# Nanobody design against a DUF559 domain-containing protein

The target is a DUF559 domain-containing protein from Actinomycetes.

Target sequence: MALENEKYVLDLCDEVLGQPARRQHRFDGLLGDPSPKTGRQVKLPVDAYWPDLKLIVEFYERQHSESVKHFDKPDVMTVSGVHRGIQRAIYDQRRFDYAKEHGLTVIAIEMKEFTVVKKKIVPNDTSDIKIVKKHLAAFLK

Starting nanobody, numbered sequentially along the chain: QVQLVESGGGLVQAGGSLRLSCAASGSIFSINVVGWYRQAPGKQRELVAAISGDGDKYYADSVKGRFTLSRDNAKNTVYLQMNSLKPEDTAVYYCNVLGRGGYWGQGTQVTVSS

Here is the predicted structure of the unmutated complex.
């Protein structure tokens, strides 16, 4: 479900930019918190990265950051010992901070900007491309 | 578009209390995570506390039990109640919506004298 929406939006970004991103890219210096059990840190992925453009696009799915009552367990602590929604936001901000430090741009595109029915984007190529172009305006030639 | 304004800082003796406010120009707190960060001179900005749209809260170990977050959605304001203040809490405090960009306001200065 979430991967289908993300793929749709990021595929539009590739089309608008005229080149494919590196999906789920991991930067060496962009790390999650250490595991309380092992002390290990994992590299945080970004959803899409265009190296030539110094551009990162993140797709924010509102329901992805919120509990789903029927399928989620009660507030399960993450590896970092914080609630899932807060951990996501901390890591999202860490991506912005990392990008600023390294001369990269992060653009966040939210699912709520599209027409959504039953947690799925209803494709409308004309309007959806306009949404994506508005976000990516500085990178279009 | 939406701006956040910090207020409520000041000079206080160790053991004292301050209440910081983070006011928004629009209704953004019910669907976003708002964080309080602080930065002391010569140090990196650090996350102190955060509150989610669902009301979940996070506190850094250095402030647990002393700082309390609350939110008033009708006033578009998040509060940070700081009790039992220590000189080590001296910093400029910033609020921000996490994951929305790298723009930071002027912050509000908190100075704790020994």
């Amino acid at each position: 479900m979430a991967l289908e929406n993300e793929k749709y939006v990021l595929d539009l970004c590739d089309e608008v930019l005229g080149q494919p991103a590196r999906r789920q890219h991991r930067f060496d210096g962009l790390l999650g918190d250490p595991s309380p059990k092992t002390g290990r840190q994992v590299k945080l992925p970004v959803d899409a990265y265009w190296p030539d453009l110094k551009l990162i696009v993140e797709f924010y799915e509102r329901q992805h950051s919120e509990s789903v009552k029927h399928f989620d367990k009660p507030d399960v602590m993450t590896v970092s010992g914080v609630h899932r929604g807060i951990q996501r936001a901390i890591y999202d901000q860490r991506r912005f901070d990392y990008a600023k430090e390294h001369g990269l741009t992060v653009i966040a595109i939210e699912m709520k900007e599209f027409t959504v029915v039953k947690k799925k984007i209803v494709p409308n190529d004309t309007s959806d491309i306009k949404i994506v172009k508005k976000h990516l305006a500085a990178f279009l030639k | 578009q939406v701006q956040l304004v910090e207020s409520g800082g000041g000079l206080v003796q160790a053991g004292g209390s301050l209440r910081l406010s983070c006011a928004a120009s629009g209704s953004i707190f019910s669907i976003n995570v708002v964080g309080w960060y602080r930065q002391a001179p010569g140090k990196q900005r650090e996350l102190v506390a955060a509150i989610s749209g669902d009301g979940d809260k996070y506190y850094a170990d250095s402030v647990k039990g002393r700082f309390t977050l609350s939110r008033d959605n009708a006033k578009n304001t998040v509060y940070l109640q700081m009790n039992s203040l220590k000189p080590e809490d001296t910093a400029v405090y910033y609020c921000n919506v996490l994951g929305r960009g790298g723009y930071w306001g002027q912050g509000t200065q908190v100075t704790v004298s020994s």

All structures and mutation effects here are computed predictions, not measurements.

## Gly99 to Leu

The binder with Gly99 to Leu should bind far less avidly than the starting design, by prediction. Gly99, in the binder's CDR3, hydrogen bonds through its backbone to target Tyr60 and Gln93. The Leu variant cannot be placed on the target with confidence. A backbone this close to the target may leave little room for a side chain, so Gly stays.

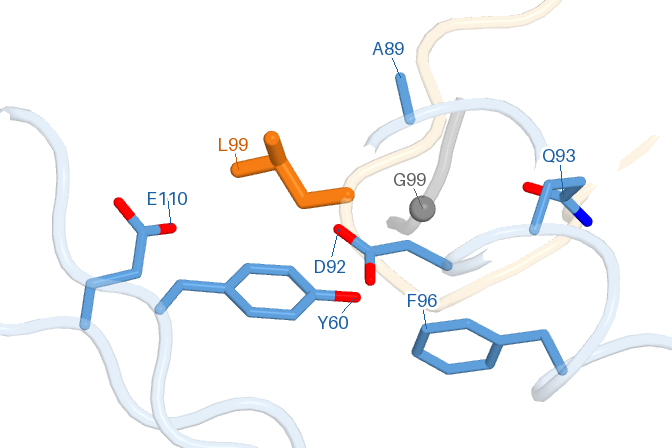
Gly99 to Leu laid onto the earlier pose near target Tyr60 and Gln93, with the old side chain gray, the new one orange and target residues blue. In every panel, a dashed line is a polar contact in that particular model; only those that persist from model to model count as bonds in the text.

## Gly102 to Pro

With Gly102 to Pro, the binder is predicted to bind more tightly. The CDR3 glycine makes a backbone hydrogen bond to target Lys100, whereas Pro rests against both Lys100 and Phe96 on the target helix. Its nonpolar ring plausibly suits that surface and may also stiffen the loop. This variant becomes the working design.

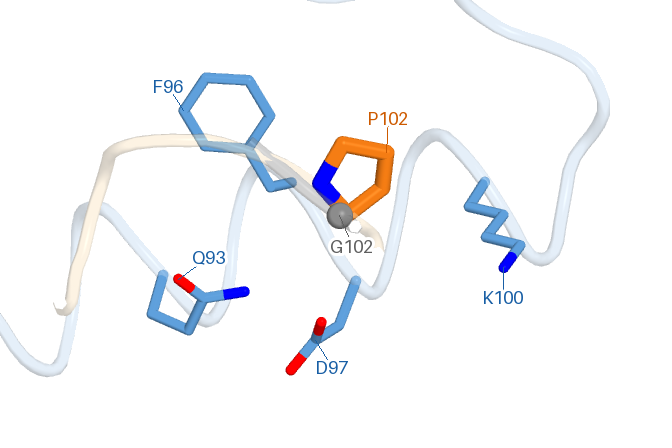
Gly102 to Pro, with target Gln93, Phe96, Asp97 and Lys100.

## Arg100 to Pro

Arg100 to Pro makes predicted binding deteriorate sharply versus the working design. The binder's Arg100, in CDR3, forms a salt bridge with target Glu110, and no reliable complex emerges with Pro. Proline removes the positive charge and restricts the backbone between two hydrogen-bonding glycines, and either effect could be responsible. Arg is retained.

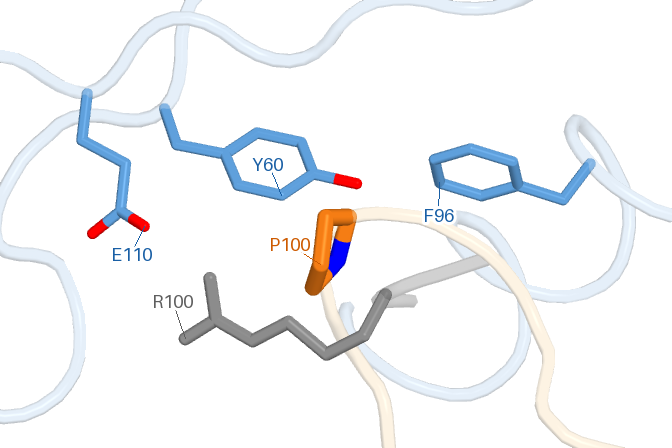
Arg100 to Pro laid onto the earlier pose, with target Tyr60, Phe96 and Glu110.

## Pro102 to Glu

The prediction is that Pro102 to Glu weakens binding. Glu still lies against target Lys100 but leaves Phe96, and the binder's Trp104 loses its packing on target Gln93. A new hydrogen bond from binder Asp54 to target Ser67 does not compensate. Although Glu is opposite in charge to lysine, the compact, rigid ring seems the better fit, and Pro stays.

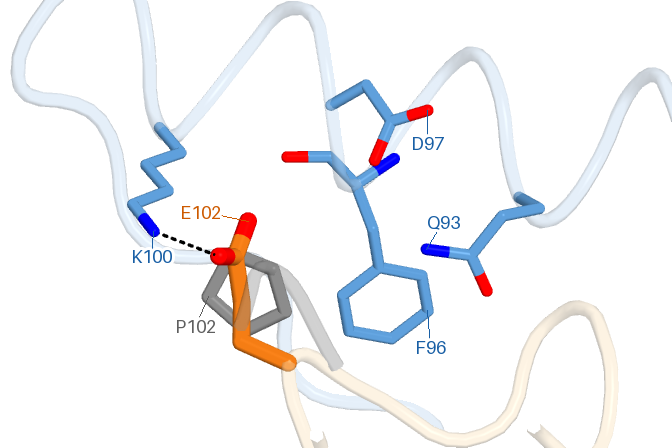
Pro102 to Glu, with target Gln93, Phe96, Asp97 and Lys100.

## Asp54 to Val and Leu98 to Gln

The binder with Asp54 to Val and Leu98 to Gln is expected to bind much less avidly than the working design. Asp54, in CDR2, has no consistent contact, while Leu98, in CDR3, sits on target Ala89, Ile90 and Gln93. The double mutant's placement is uncertain. A polar amide on that largely nonpolar patch is a plausible cause, but the mutations are not tested separately. Neither is kept.

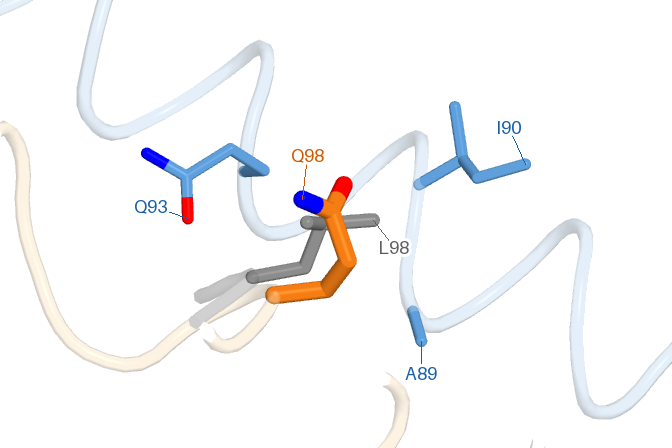
Leu98 to Gln, with target Ala89, Ile90 and Gln93.

## Tyr58 to Phe

With Tyr58 to Phe, the binder appears in the model to bind about as tightly as before. Either ring at this CDR2 position lies against target Val82 and Ile86, suggesting that the hydroxyl adds little. Binder Asp54 picks up a hydrogen bond to target Ser67 with no evident benefit. The working design keeps Tyr.

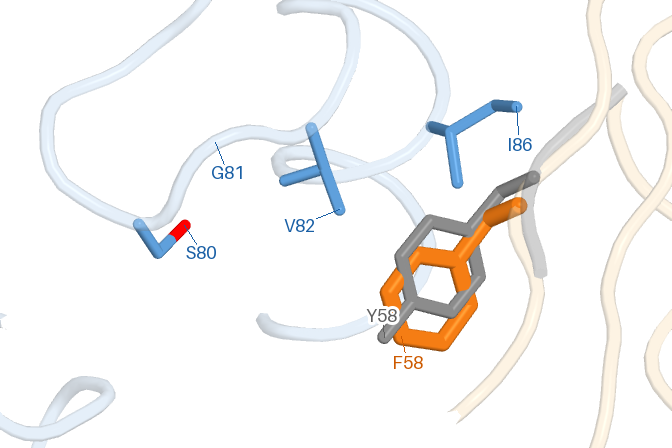
Tyr58 to Phe, with target Ser80, Gly81, Val82 and Ile86.

## Ala50 to Ser

Under Ala50 to Ser, computed binding declines relative to the working design. Both residues at this CDR2 position only graze target Ile86, so the contacts do not explain the drop. A hydroxyl may be unwelcome beside a hydrophobic side chain. Ala remains.

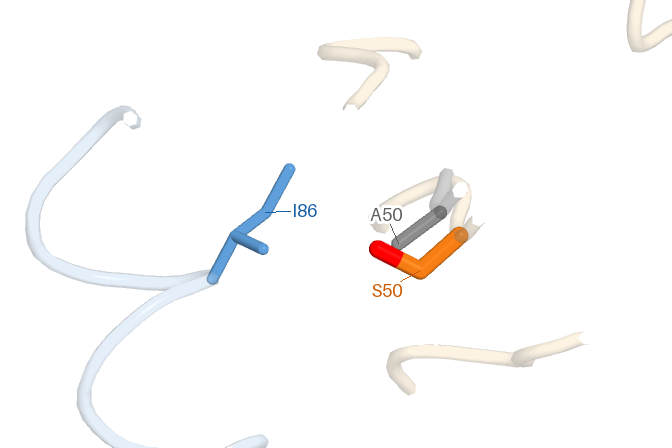
Ala50 to Ser, with target Ile86.

## Asp54 to Phe

Asp54 to Phe is expected to leave binding about unchanged. Asp has no lasting partner on the target, while Phe reaches from CDR2 to target Ser67, Val68 and Lys69. Extra contact at what seems to be the rim of the site need not improve a design. The mutation is not carried forward.

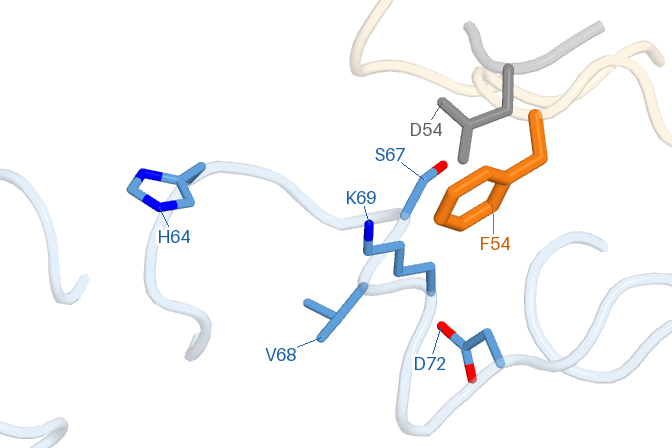
Asp54 to Phe, with target His64, Ser67, Val68, Lys69 and Asp72.

## Gly101 to Lys

The binder with Gly101 to Lys should, according to the prediction, bind far less avidly than the working design. Gly101 in CDR3 hydrogen bonds through its backbone to target Gln93, and the Lys variant finds no dependable binding position. The long side chain may crowd the target helix, or the loop may need a backbone shape that favors glycine. Gly stays.

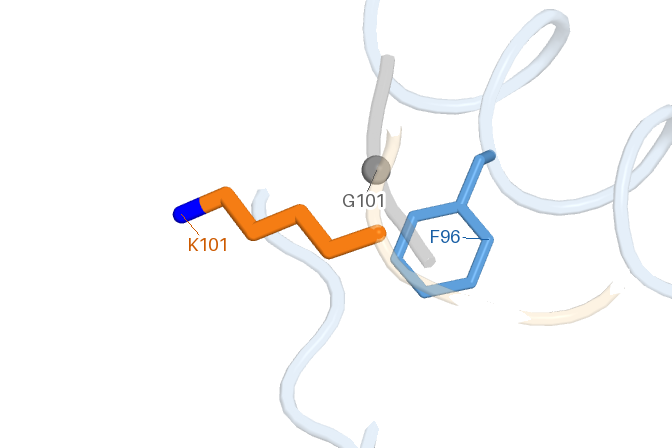
Gly101 to Lys, with target Phe96.

## Gly99 to Val and Arg100 to Tyr

With Gly99 to Val and Arg100 to Tyr, the binder is predicted to bind much less tightly. The original CDR3 pair supplies backbone hydrogen bonds to target Tyr60 and Gln93 and the salt bridge to target Glu110. The variant gives no trustworthy complex. Val adds branched bulk and Tyr removes the charge, so either could contribute, as the earlier single mutations at these positions suggest. Both are discarded.

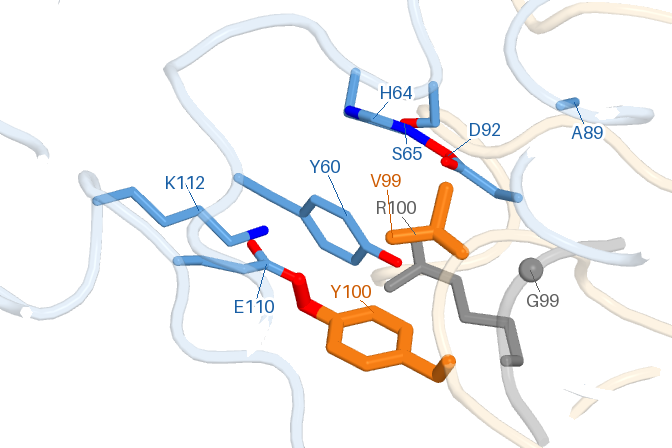
Gly99 to Val and Arg100 to Tyr, with target residues including Tyr60, Asp92 and Glu110.

## Ile31 to Glu and Ser52 to Asn

With Ile31 to Glu and Ser52 to Asn together, modelled binding improves over the working design. In CDR1, Ile31 has no regular contact, and Glu brushes target Gln63 and His64. In CDR2, Asn52 leans on target Ile86 as Ser did, while binder Tyr58 loses touch with Ile86. These modest shifts do not clearly explain the gain, and neither mutation can be credited alone. Both enter the working design.

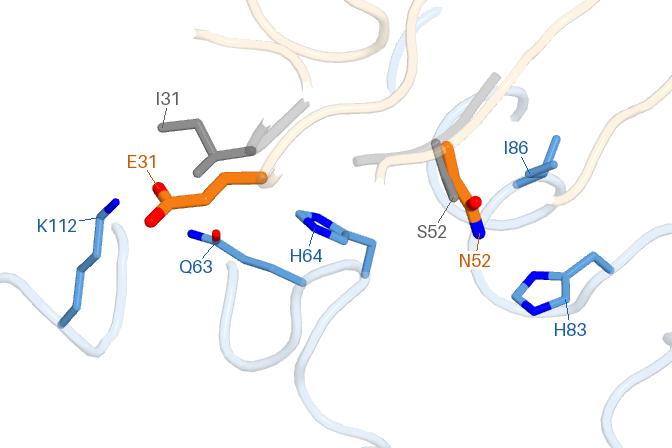
Ile31 to Glu and Ser52 to Asn, with target Gln63, His64, His83, Ile86 and Lys112.

## Ser30 to Gly

The prediction is that Ser30 to Gly makes little difference to binding. Neither residue at this CDR1 position holds a contact with the target, so the side chain probably matters little to the interface. Ser stays.

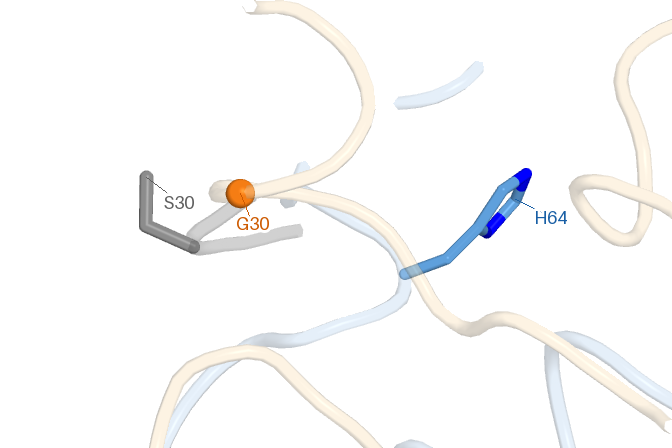
Ser30 to Gly, with target His64.

## Glu31 to Ile and Pro102 to Glu

The binder with Glu31 to Ile and Pro102 to Glu is expected to bind less avidly than the working design. The restored Ile31 skims target Gln63 and Ser65, where Glu skimmed Gln63 and His64. Glu102 keeps proline's contacts with target Phe96 and Lys100, but binder Trp104 again comes off target Gln93. Binder Arg100 also ends up near the like charge of target Lys112.

The result agrees with the earlier trial of Glu102 alone, though it leaves the role of position 31 unresolved. Glu31 and Pro102 are retained.

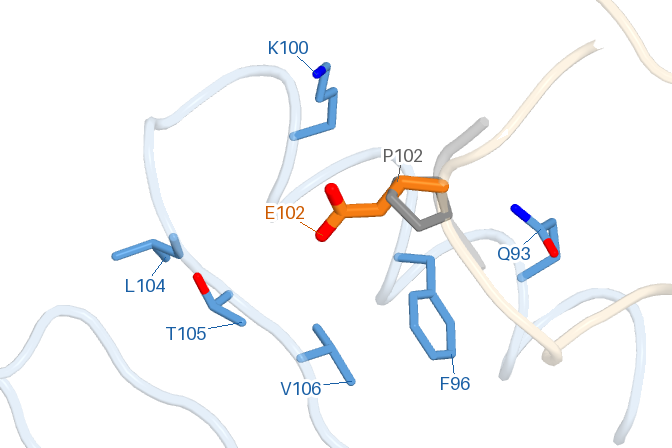
Pro102 to Glu, with target residues including Gln93, Phe96 and Lys100.

## Tyr58 to Gln

With Tyr58 to Gln, the binder appears in the model to bind more tightly. By now Tyr58 rests only on target Val82, whereas Gln reaches both Val82 and Ile86. Elsewhere, binder Trp104 gains packing on target Asp97, and binder Asp56 gives up a hydrogen bond to target His83. An aromatic ring seems unnecessary here, and a slimmer, flexible side chain may settle more easily beside the binder's Asn52. Gln58 joins the working design.

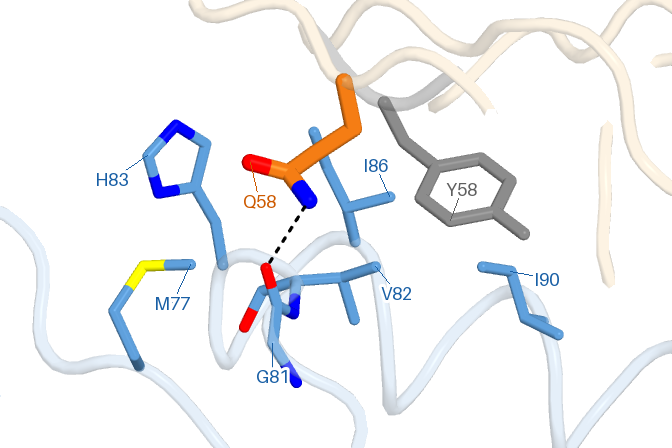
Tyr58 to Gln, with target residues including Val82, His83 and Ile86.

## Gly99 to Gln

Gly99 to Gln makes predicted binding fall steeply versus the working design. Gln packs against target Tyr60, Ala89 and Asp92, hydrogen bonds to Asp92 and keeps the backbone bond to Gln93. However, the backbone bond to Tyr60 disappears, binder Val33 leaves target Ile86, and binder Gln58 leaves target Val82. The side chain seems to make its contacts by unseating the rest of the binder, consistent with the Leu and Val variants. Gly stays.

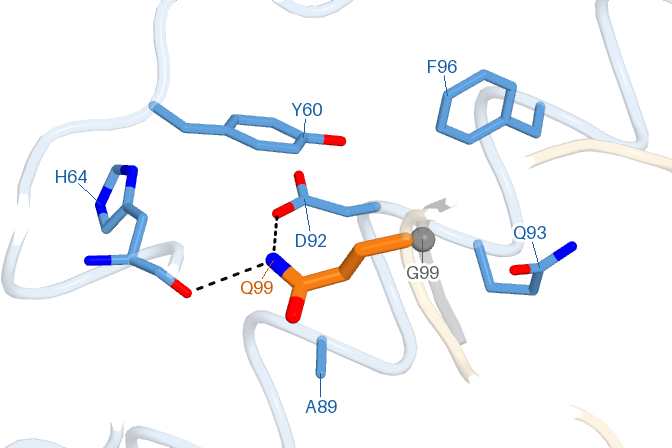
Gly99 to Gln, with target residues including Tyr60, Ala89, Asp92 and Gln93.

## Gln58 to Glu and Pro102 to Lys

Gln58 to Glu and Pro102 to Lys are together expected to weaken binding greatly. Glu58 keeps the packing on target Val82 and Ile86 and adds a hydrogen bond to the backbone of target His83, while binder Asp56 regains its own bond to His83. Lys102 touches target Phe96 but no longer Lys100, and binder Trp104 leaves target Asp97.

Repulsion between binder Lys102 and target Lys100 could contribute, as could a new charge beside nonpolar residues at position 58. The trial cannot separate these, and neither mutation is kept.

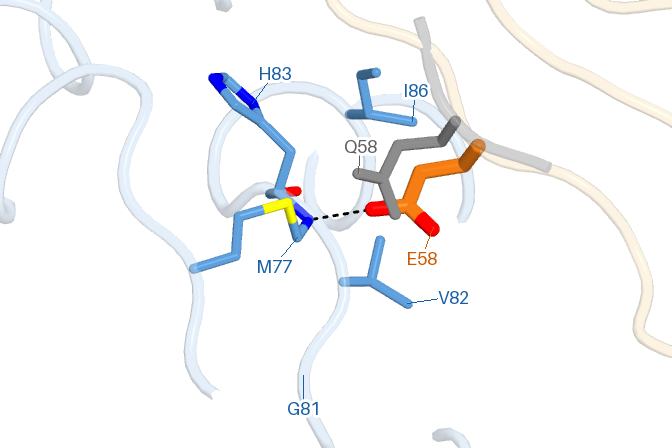
Gln58 to Glu, with target residues including Val82, His83 and Ile86.

## The final design

The best design carries Ile31 to Glu, Ser52 to Asn, Tyr58 to Gln and Gly102 to Pro. It is predicted to bind far better than the starting nanobody, and its interface is modelled with confidence.

Final sequence: QVQLVESGGGLVQAGGSLRLSCAASGSIFSENVVGWYRQAPGKQRELVAAINGDGDKQYADSVKGRFTLSRDNAKNTVYLQMNSLKPEDTAVYYCNVLGRGPYWGQGTQVTVSS

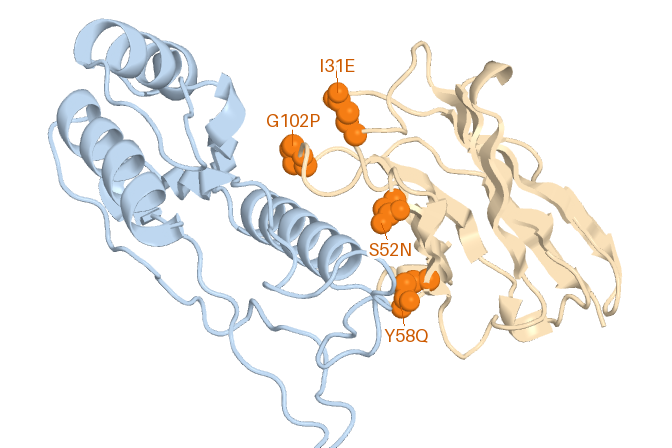
The final complex, with the target pale blue, the binder pale orange and side chains that differ from the start as orange spheres.

## What this target wants from a binder

The predictions favor a CDR3 that lies close against the target helix. Binder Leu98 supplies nonpolar packing on target Ala89, Ile90 and Gln93. Glycines at binder positions 99 and 101 let the backbone hydrogen bond to target Tyr60 and Gln93, and the positive Arg100 between them pairs with target Glu110. Binder Pro102 is the preferred partner for target Phe96 and Lys100. Beside it, binder Tyr103 rests on target Lys100, and binder Trp104 packs on target Gln93 and Asp97, hydrogen bonding to the latter.

Around target Val82, Ile86 and Ile90, the favored binder uses uncharged, modestly sized side chains: Val33, Leu47, Ala50, Asn52 and Gln58. Binder Asp56 lies against target His83. Val33, Leu47, Asp56, Tyr103 and Trp104 are never varied, and Glu31 and Asn52 are supported only as a pair. Binder positions 30 and 54 tolerate the single changes tried.

The predictions argue against side chains at binder positions 99 and 101, against replacing Arg100, and against a hydroxyl at 50 or a charge at 102. Less certainly, they disfavor a polar residue at 98. Added contacts are no benefit in themselves, especially when they displace the packing elsewhere.